The target, a peptidoglycan-binding protein from Arachnia propionica: MQNNSPRFSRRSILSHAAIGLPAAGVLGVMAWAHPAATPEASAVEVDGWWGMETTRALQRVLGTHQDGIVSGQLRVWRSRYWRLVSGWEWDDGDGSSVIAAMQRRIGATPDGYFGPNTVSALNSHLSLQTVTHSEVIDKTVKALQWRLNQGWF

The starting design, an 88-residue minibinder: MYEKLMKLAEGYPDFKKAIYKLNNAKTSKERQKVLDELHELMMKQGPPRVKESFRHFYNQIKKEGEINDDTVKEIIEFMYNVFKYLFQ

Predicted starting complex, target first:
């Protein structure tokens, strides 16, 4: 991002810590050459395991409550999506706002439930056309984590 | 799913024995004892990330308190996915 710039002068001696603040989206693409500006603040490990840190990053990028929790999920999927670890609550509840927000972004029904249709849409959104359609594999979670580290999804 | 899992578990006799016990257990109390055995085996023999995944799954089931027939099927499916992953 342009999380790297600018500093325009506000109390000049201050920090000049801010780097530049260009128009959103476009700069995200342009910033690939120098992504180092925000690595320590919000980077998640790109390891293929979706725990609380990954959920917080998703919540931050999507603008939902940042507690690292995906609640309200259906027990029927708990054993299939075993790469979804700390923070996932399979309690047959009412779904989760971060999942509904993700579903809106990726073109799935925003019911707040992470299930096969959502997984298929997520894989397509992450450009993983060769992934088995409704599986969450190592590559699925790594692609998500990498995108979240870029500040967009 | 049970039969597929037992095939994958051929090289892991302690797991195979525990899975057999789980499939034949009749009460929630018996099933919880076997789940505790599976947890112990996984913490001893599993890779770090697999141990983390199983611990999270185990804690969710313990929190629920009852292990009915559907929960046994979930445990068997989870173990199948773990063993399938280990052989890729």
């Amino acid at each position: 991002m342009q999380n790297n710039s600018p500093r325009f002068s506000r109390r000049s001696i201050l920090s000049h810590a801010a780097i530049g603040l260009p128009a959103a989206g476009v700069l995200g693409v342009m910033a690939w050459a120098h992504p180092a500006a925000t690595p320590e603040a919000s980077a998640v490990e790109v390891d293929g395991w979706w725990g609380m840190e990954t959920t917080r990053a998703l919540q931050r990028v999507l603008g939902t409550h940042q507690d690292g929790i995906v609640s309200g999920q259906l027990r029927v999927w708990r054993s299939r999506y075993w790469r979804l670890v700390s923070g996932w609550e399979w309690d047959d509840g009412d779904g989760s706002s971060v999942i509904a927000a993700m579903q809106r972004r990726i073109g799935a029904t925003p019911d707040g439930y992470f299930g096969p249709n959502t997984v298929s849409a997520l894989n397509s959104h992450l450009s993983l056309q060769t992934v088995t359609h409704s599986e969450v594999i190592d590559k699925t979670v790594k692609a998500l984590q990498w995108r979240l580290n870029q500040g967009w999804f | 799913m049970y039969e597929k899992l037992m095939k994958l578990a051929e090289g892991y006799p302690d797991f195979k024995k525990a899975i057999y016990k789980l499939n034949n257990a009749k009460t929630s109390k018996e099933r919880q004892k076997v789940l505790d055995e599976l947890h112990e085996l996984m913490m001893k023999q599993g890779p770090p990330r697999v141990k983390e995944s199983f611990r999270h799954f185990y804690n969710q089931i313990k929190k629920e308190g009852e292990i009915n027939d559907d929960t046994v099927k979930e445990i068997i499916e989870f173990m199948y996915n773990v063993f399938k992953y280990l052989f890729q």

The site is mostly loops, with a helical stretch bearing target Arg75, Arg78 and Ser79. Binder helix 4 meets target Asp47, Trp49 and the backbone around Val85, while helix 5 lies against target Ser79 and Trp82. Structures and outcomes here are all computed, with nothing measured in the lab. Every swap is in the binder, and each mutant is compared with the reference, the best design so far.

## Mutant 1: positions 49 and 78

The pair p.Arg49Phe/p.Phe78Ser is predicted to be very damaging. Binder Arg49 forms salt bridges with target Glu45 and Asp47, and binder Phe78 rests against target Ser79 and Trp82. The mutant cannot be placed reliably, and losing either the charge or the ring could be responsible.

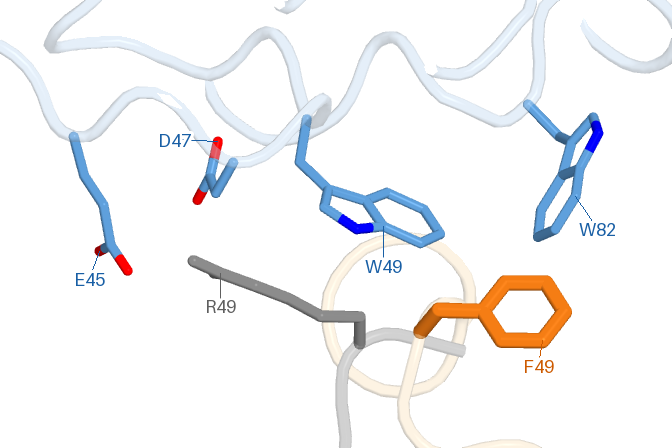
Swap p.Arg49Phe overlaid on the reference pose, with the old side chain gray, the new orange, and target Glu45, Asp47, Trp49 and Trp82 blue. The close-ups each come from a single predicted structure, whose polar contacts are dashed; the text counts only contacts that most of the models share.

## Mutant 2: position 74

Shortening an acid with p.Glu74Asp is expected to help. Aspartate keeps the salt bridge to target Arg78 and adds contact with target Ser79, perhaps by letting the helix sit closer. Binder His56 and Gln60 now reach target Trp90, and binder Ile61 meets target Arg78, although the bridge to target Glu45 goes. This mutant becomes the reference.

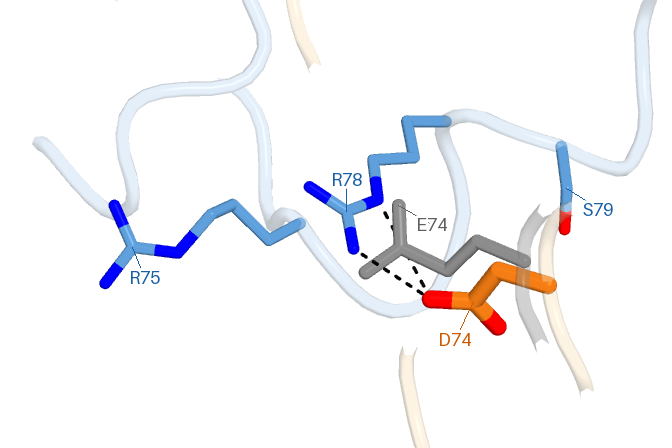
Swap p.Glu74Asp beside target Arg75, Arg78 and Ser79.

## Mutant 3: position 85

The swap p.Tyr85Met is expected to hurt badly. In the reference, the tyrosine lies against target Trp82 and Ile137 and hydrogen-bonds to target Glu135. Methionine has neither ring nor hydroxyl, which may explain why no dependable binding mode emerges.

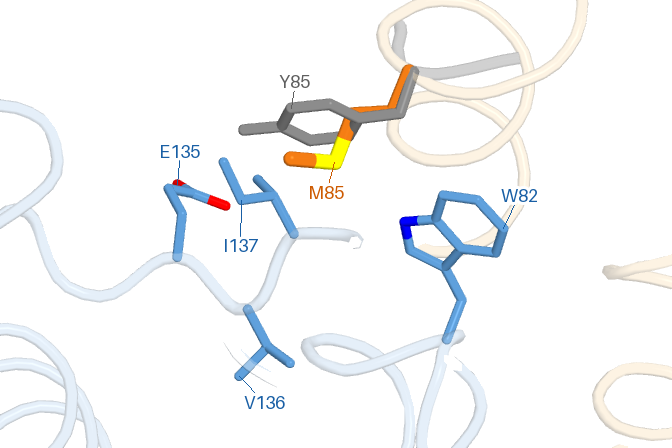
Swap p.Tyr85Met on the reference pose, near target Trp82, Glu135 and Ile137.

## Mutant 4: positions 61 and 86

Together, p.Ile61Lys/p.Leu86Phe are expected to reduce affinity sharply. Binder Ile61 contacts target Arg78, and binder Leu86 contacts target Trp82. Lysine might repel the arginine, or phenylalanine might crowd the tryptophan, but the mutant's placement is uncertain and the effects cannot be separated.

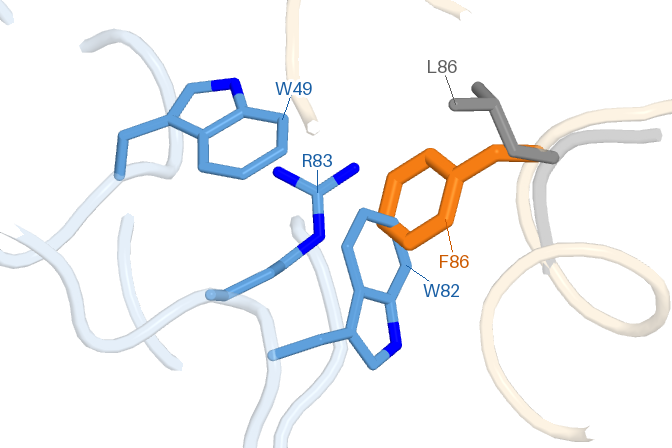
Swap p.Leu86Phe on the reference pose, near target Trp49, Trp82 and Arg83.

## Mutant 5: position 49

On its own, p.Arg49Met is predicted to be highly damaging. The arginine pairs with target Asp47 and leans on target Trp49. Methionine offers a long chain without the charge and yields no convincing complex, suggesting that the salt bridge matters.

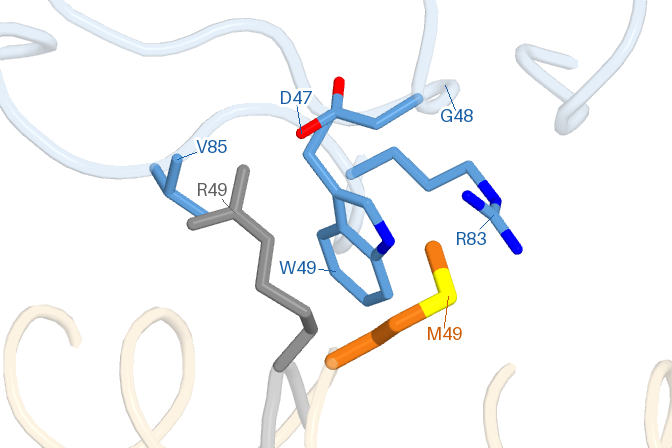
Swap p.Arg49Met on the reference pose, near target Asp47 and Trp49.

## Mutant 6: positions 50, 52 and 74

The triple p.Val50Trp/p.Glu52Val/p.Asp74Gln is expected to hurt greatly. Binder Val50 and Glu52 only graze the target, whereas binder Asp74 pairs with target Arg78. Neutralizing that acid is a plausible cause, as is the bulk of tryptophan, and there is no trustworthy pose to consult.

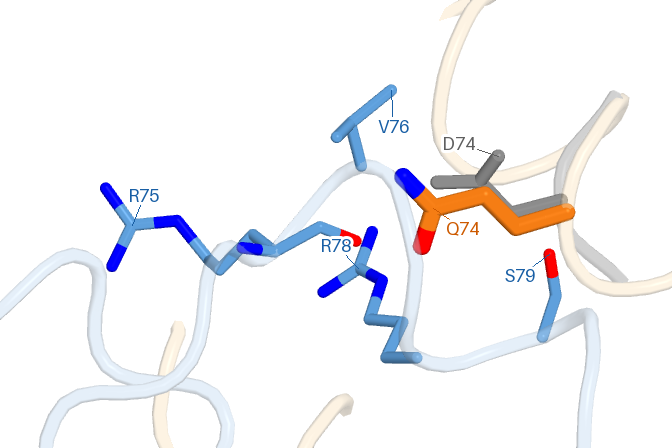
Swap p.Asp74Gln on the reference pose, near target Arg75, Arg78 and Ser79.

## Mutant 7: positions 19, 49 and 51

The triple p.Ile19Met/p.Arg49Lys/p.Lys51Arg is expected to enhance affinity greatly. Binder Lys49, long and positive like arginine, keeps both target Asp47 and Trp49 as partners. Binder positions 19 and 51 make no lasting target contact before or after.

Elsewhere, binder Glu64 settles against target Arg75 and binder Asp74 gains a backbone hydrogen bond with target Ser79, while some packing on target Trp90 and Ser79 is lost. These contacts do not clearly explain so large a gain, and no single swap can be credited. All three pass into the new reference.

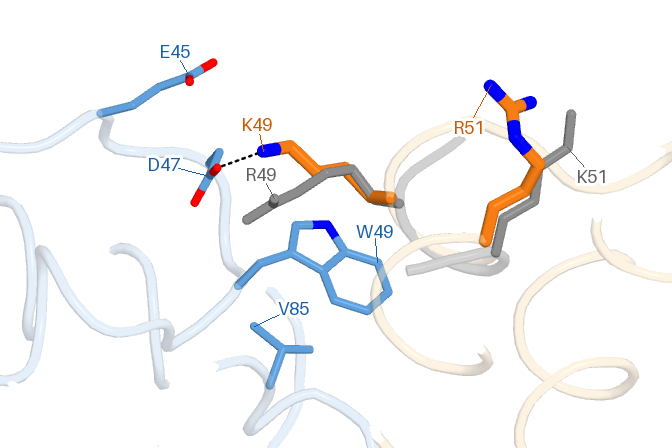
Swaps p.Arg49Lys/p.Lys51Arg with target Glu45, Asp47, Trp49 and Val85.

## Mutant 8: position 53

A large loss of affinity is expected from p.Ser53Met. The serine fits against target Trp49 and hydrogen-bonds to the backbone of target Trp82. Methionine lacks the hydroxyl and is probably too big, and the mutant finds no reliable pose.

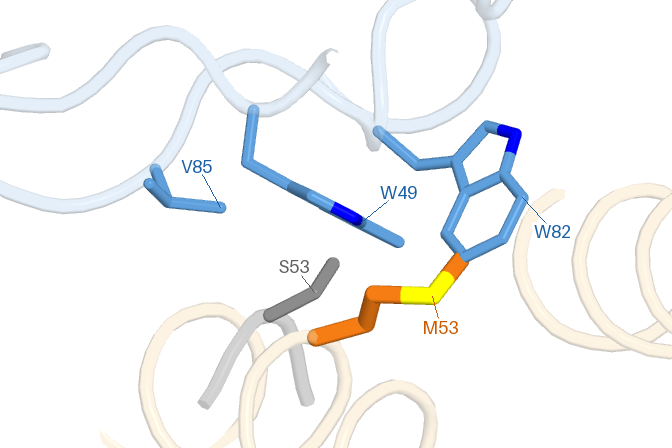
Swap p.Ser53Met on the reference pose, near target Trp49, Trp82 and Val85.

## Mutant 9: position 61

The swap p.Ile61Val is predicted to be tolerated, with essentially no change. In this background either side chain merely brushes target Arg78, so one carbon fewer seems to matter little. The reference keeps isoleucine.

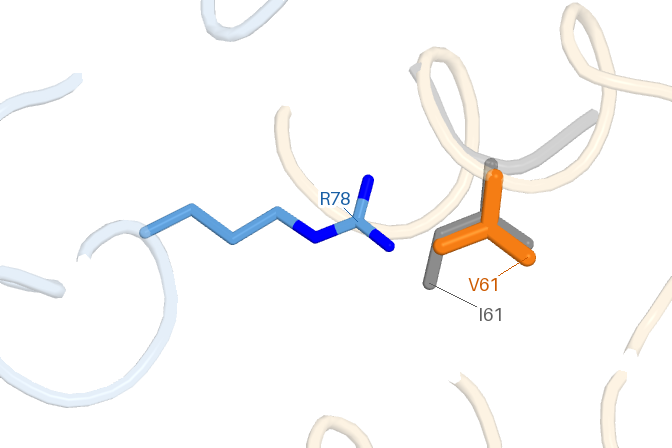
Swap p.Ile61Val beside target Arg78.

## Mutant 10: position 82

Adding one carbon with p.Val82Leu is expected to hurt severely. Valine sits against target Trp82, whereas leucine only skims target Trp49. The binder shifts, its Asn81 leaves target Trp82, and its Asp74 loses the hydrogen bond to target Ser79. The space apparently suits a compact side chain.

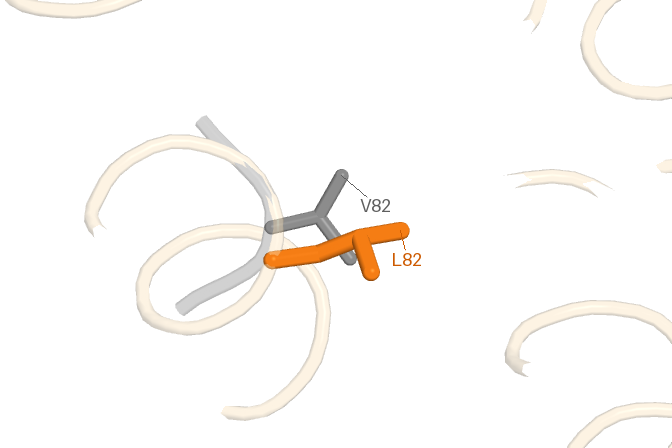
Swap p.Val82Leu with the reference binder laid onto the new pose, and no target residue close enough to draw.

## Mutant 11: position 56

With p.His56Met, affinity is expected to fall steeply. The histidine hydrogen-bonds to the backbone of target Val85 and Trp88 and nestles against target Val85 and Ser86. Methionine cannot replace those bonds, a likely reason why the complex is no longer well defined.

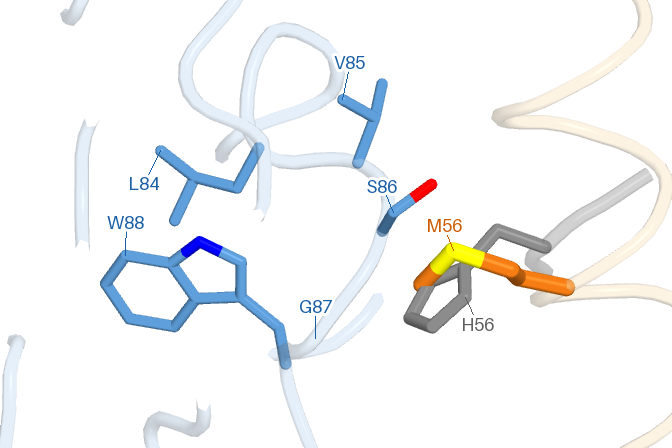
Swap p.His56Met with target Val85, Ser86 and Trp88.

## Mutant 12: position 85

Made in the current reference, p.Tyr85Met is again predicted to be very damaging. Tyrosine contacts target Trp82, but methionine meets target Asp47 and Trp49 in a different binding arrangement. Both tests suggest that the ring helps hold the binder in place.

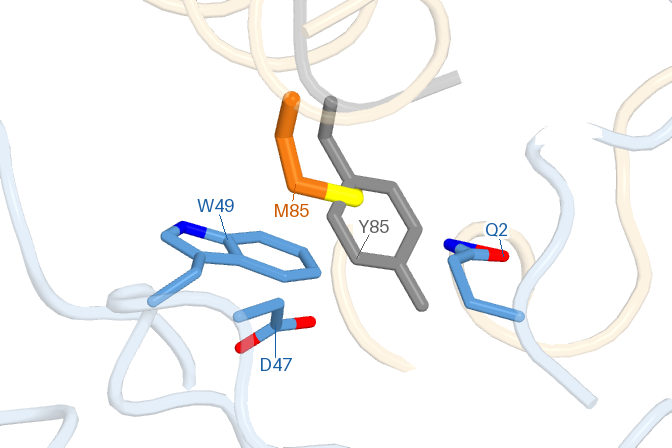
Swap p.Tyr85Met with the reference binder laid onto the new pose, near target Gln2, Asp47 and Trp49.

## Mutant 13: position 52

The swap p.Glu52Tyr is expected to reduce affinity substantially. Glutamate hardly reaches target Val85 and Ser86, while tyrosine makes firmer contact with that valine. However, binder Lys49 loses its bridge to target Asp47, and binder Phe57 and Glu64 lose packing on target Arg78 and Arg75, respectively. The local gain seems to cost more elsewhere.

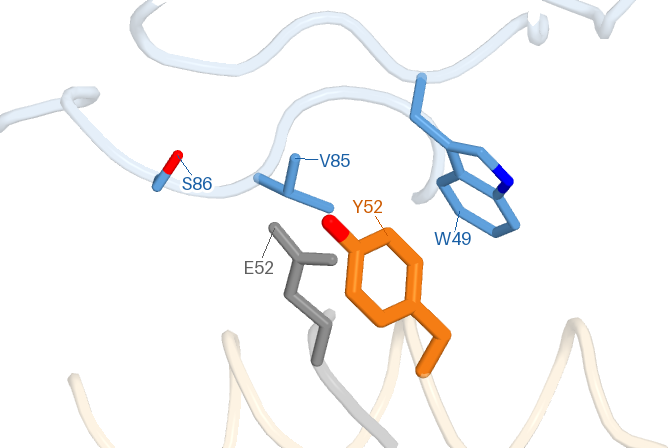
Swap p.Glu52Tyr beside target Trp49, Val85 and Ser86.

## Mutant 14: positions 61 and 87

The pair p.Ile61Val/p.Phe87Asn is predicted to be advantageous. Binder position 61 still just brushes target Arg78, and position 87 has no persistent target contact with either side chain. Yet binder Val50 and Ser53 gain packing on target Trp82, and binder Gln60 regains target Trp90. Since valine alone was neutral, the benefit presumably comes indirectly from the asparagine or the combination. Both swaps enter the reference.

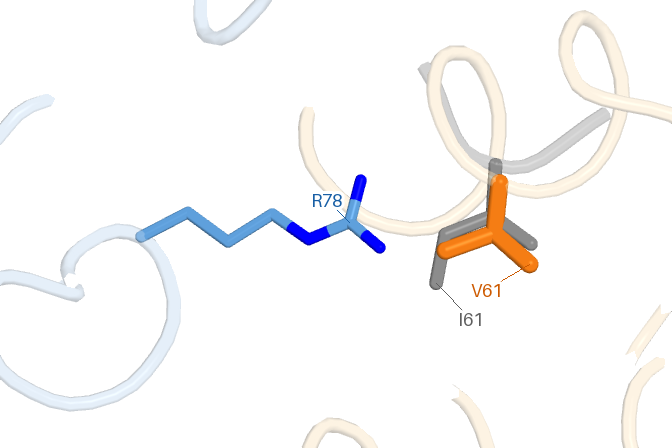
Swap p.Ile61Val next to target Arg78.

## Mutant 15: position 60

Introducing p.Gln60Ile is expected to hurt considerably. Glutamine lies against target Trp90, whereas isoleucine only grazes target Trp88 and Glu89. The pose moves, and binder Val50 and Ser53 lose their contacts with target Trp82. A shorter, branched chain may lack the necessary reach.

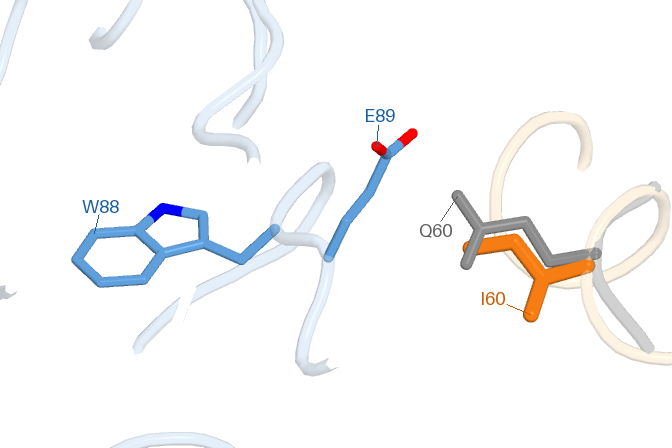
Swap p.Gln60Ile with the reference binder laid onto the new pose, near target Trp88 and Glu89.

## Mutant 16: positions 53 and 64

In combination, p.Ser53Asp/p.Glu64Val are predicted to be severely damaging. The binder docks differently, with its residue 53 trading target Trp49 and Trp82 for target Met52 and Ser86. Valine at binder position 64 gives up the salt bridges to target Arg75 and Arg78. Either a charge beside the tryptophans or the missing bridges could drive the move.

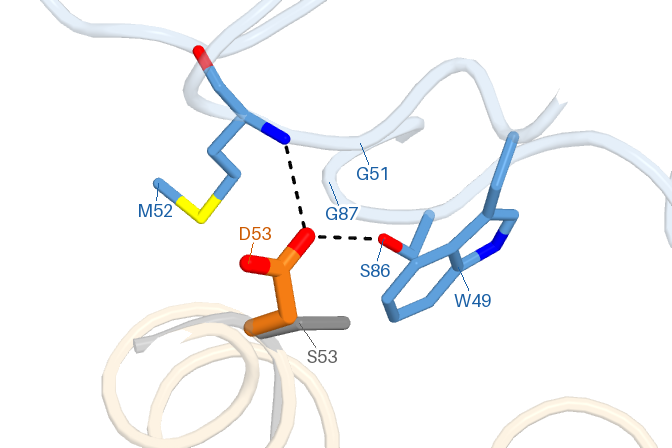
Swap p.Ser53Asp with the reference binder laid onto the new pose, near target Trp49, Met52 and Ser86.

## Mutant 17: positions 52 and 77

Much weaker binding is expected with p.Glu52Lys/p.Glu77Asn. Binder Glu52 is peripheral, while binder Glu77 lies against target Ser79 and Arg80. Both swaps make the binder more positive, which may suit this arginine-rich site poorly, but no credible pose is available to check that idea.

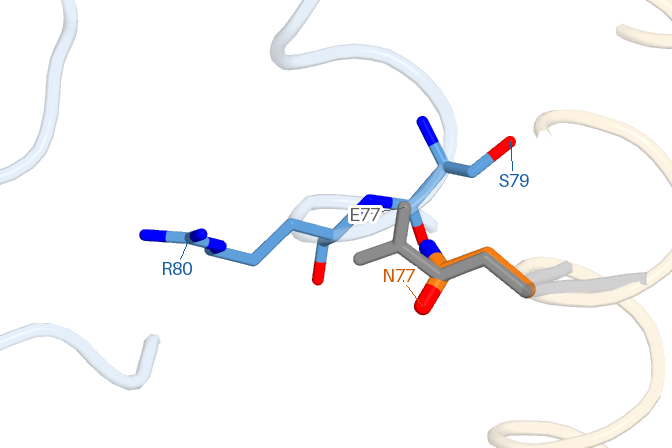
Swap p.Glu77Asn on the reference pose, near target Ser79 and Arg80.

## What this target wants

The best design is mutant 14, predicted to be far better than the start. It carries p.Ile19Met/p.Arg49Lys/p.Lys51Arg/p.Ile61Val/p.Glu74Asp/p.Phe87Asn.

Its sequence: MYEKLMKLAEGYPDFKKAMYKLNNAKTSKERQKVLDELHELMMKQGPPKVRESFRHFYNQVKKEGEINDDTVKDIIEFMYNVFKYLNQ

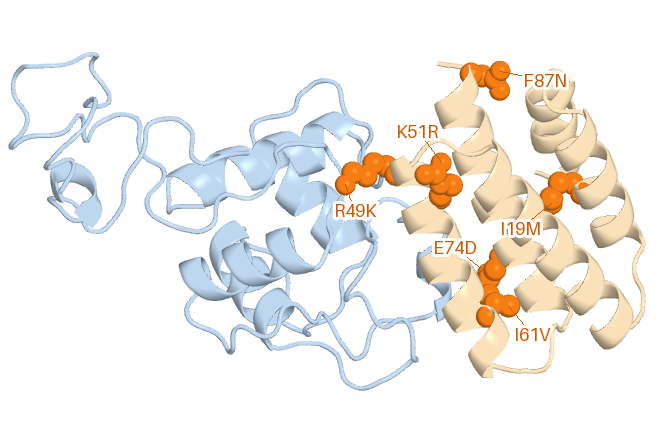
The whole final complex, with the target pale blue, the binder pale orange, and side chains that differ from the start as orange spheres.

The predictions favor close packing around target Trp82, supplied by binder Val50, Phe78, Asn81, a compact Val82 and an aromatic Tyr85. Along binder helix 4, they favor a small Ser53 and a polar His56 that hydrogen-bond to the target backbone, with Gln60 reaching target Trp90.

They also favor matched charges: a long positive side chain at binder position 49 for target Asp47 and Trp49, and acids at binder positions 64 and 74 for target Arg75 and Arg78, with aspartate preferred at 74. Binder Lys84 adds a bridge to target Glu135. Support for binder positions 50, 64 and 78 comes only from contacts and combined swaps, and for 81 and 84 from contacts alone.

In the binder, the predictions argue against removing the charge at 49, enlarging 52, 53 or 82, putting hydrophobic residues at 56 or 60, and giving up the ring at 85.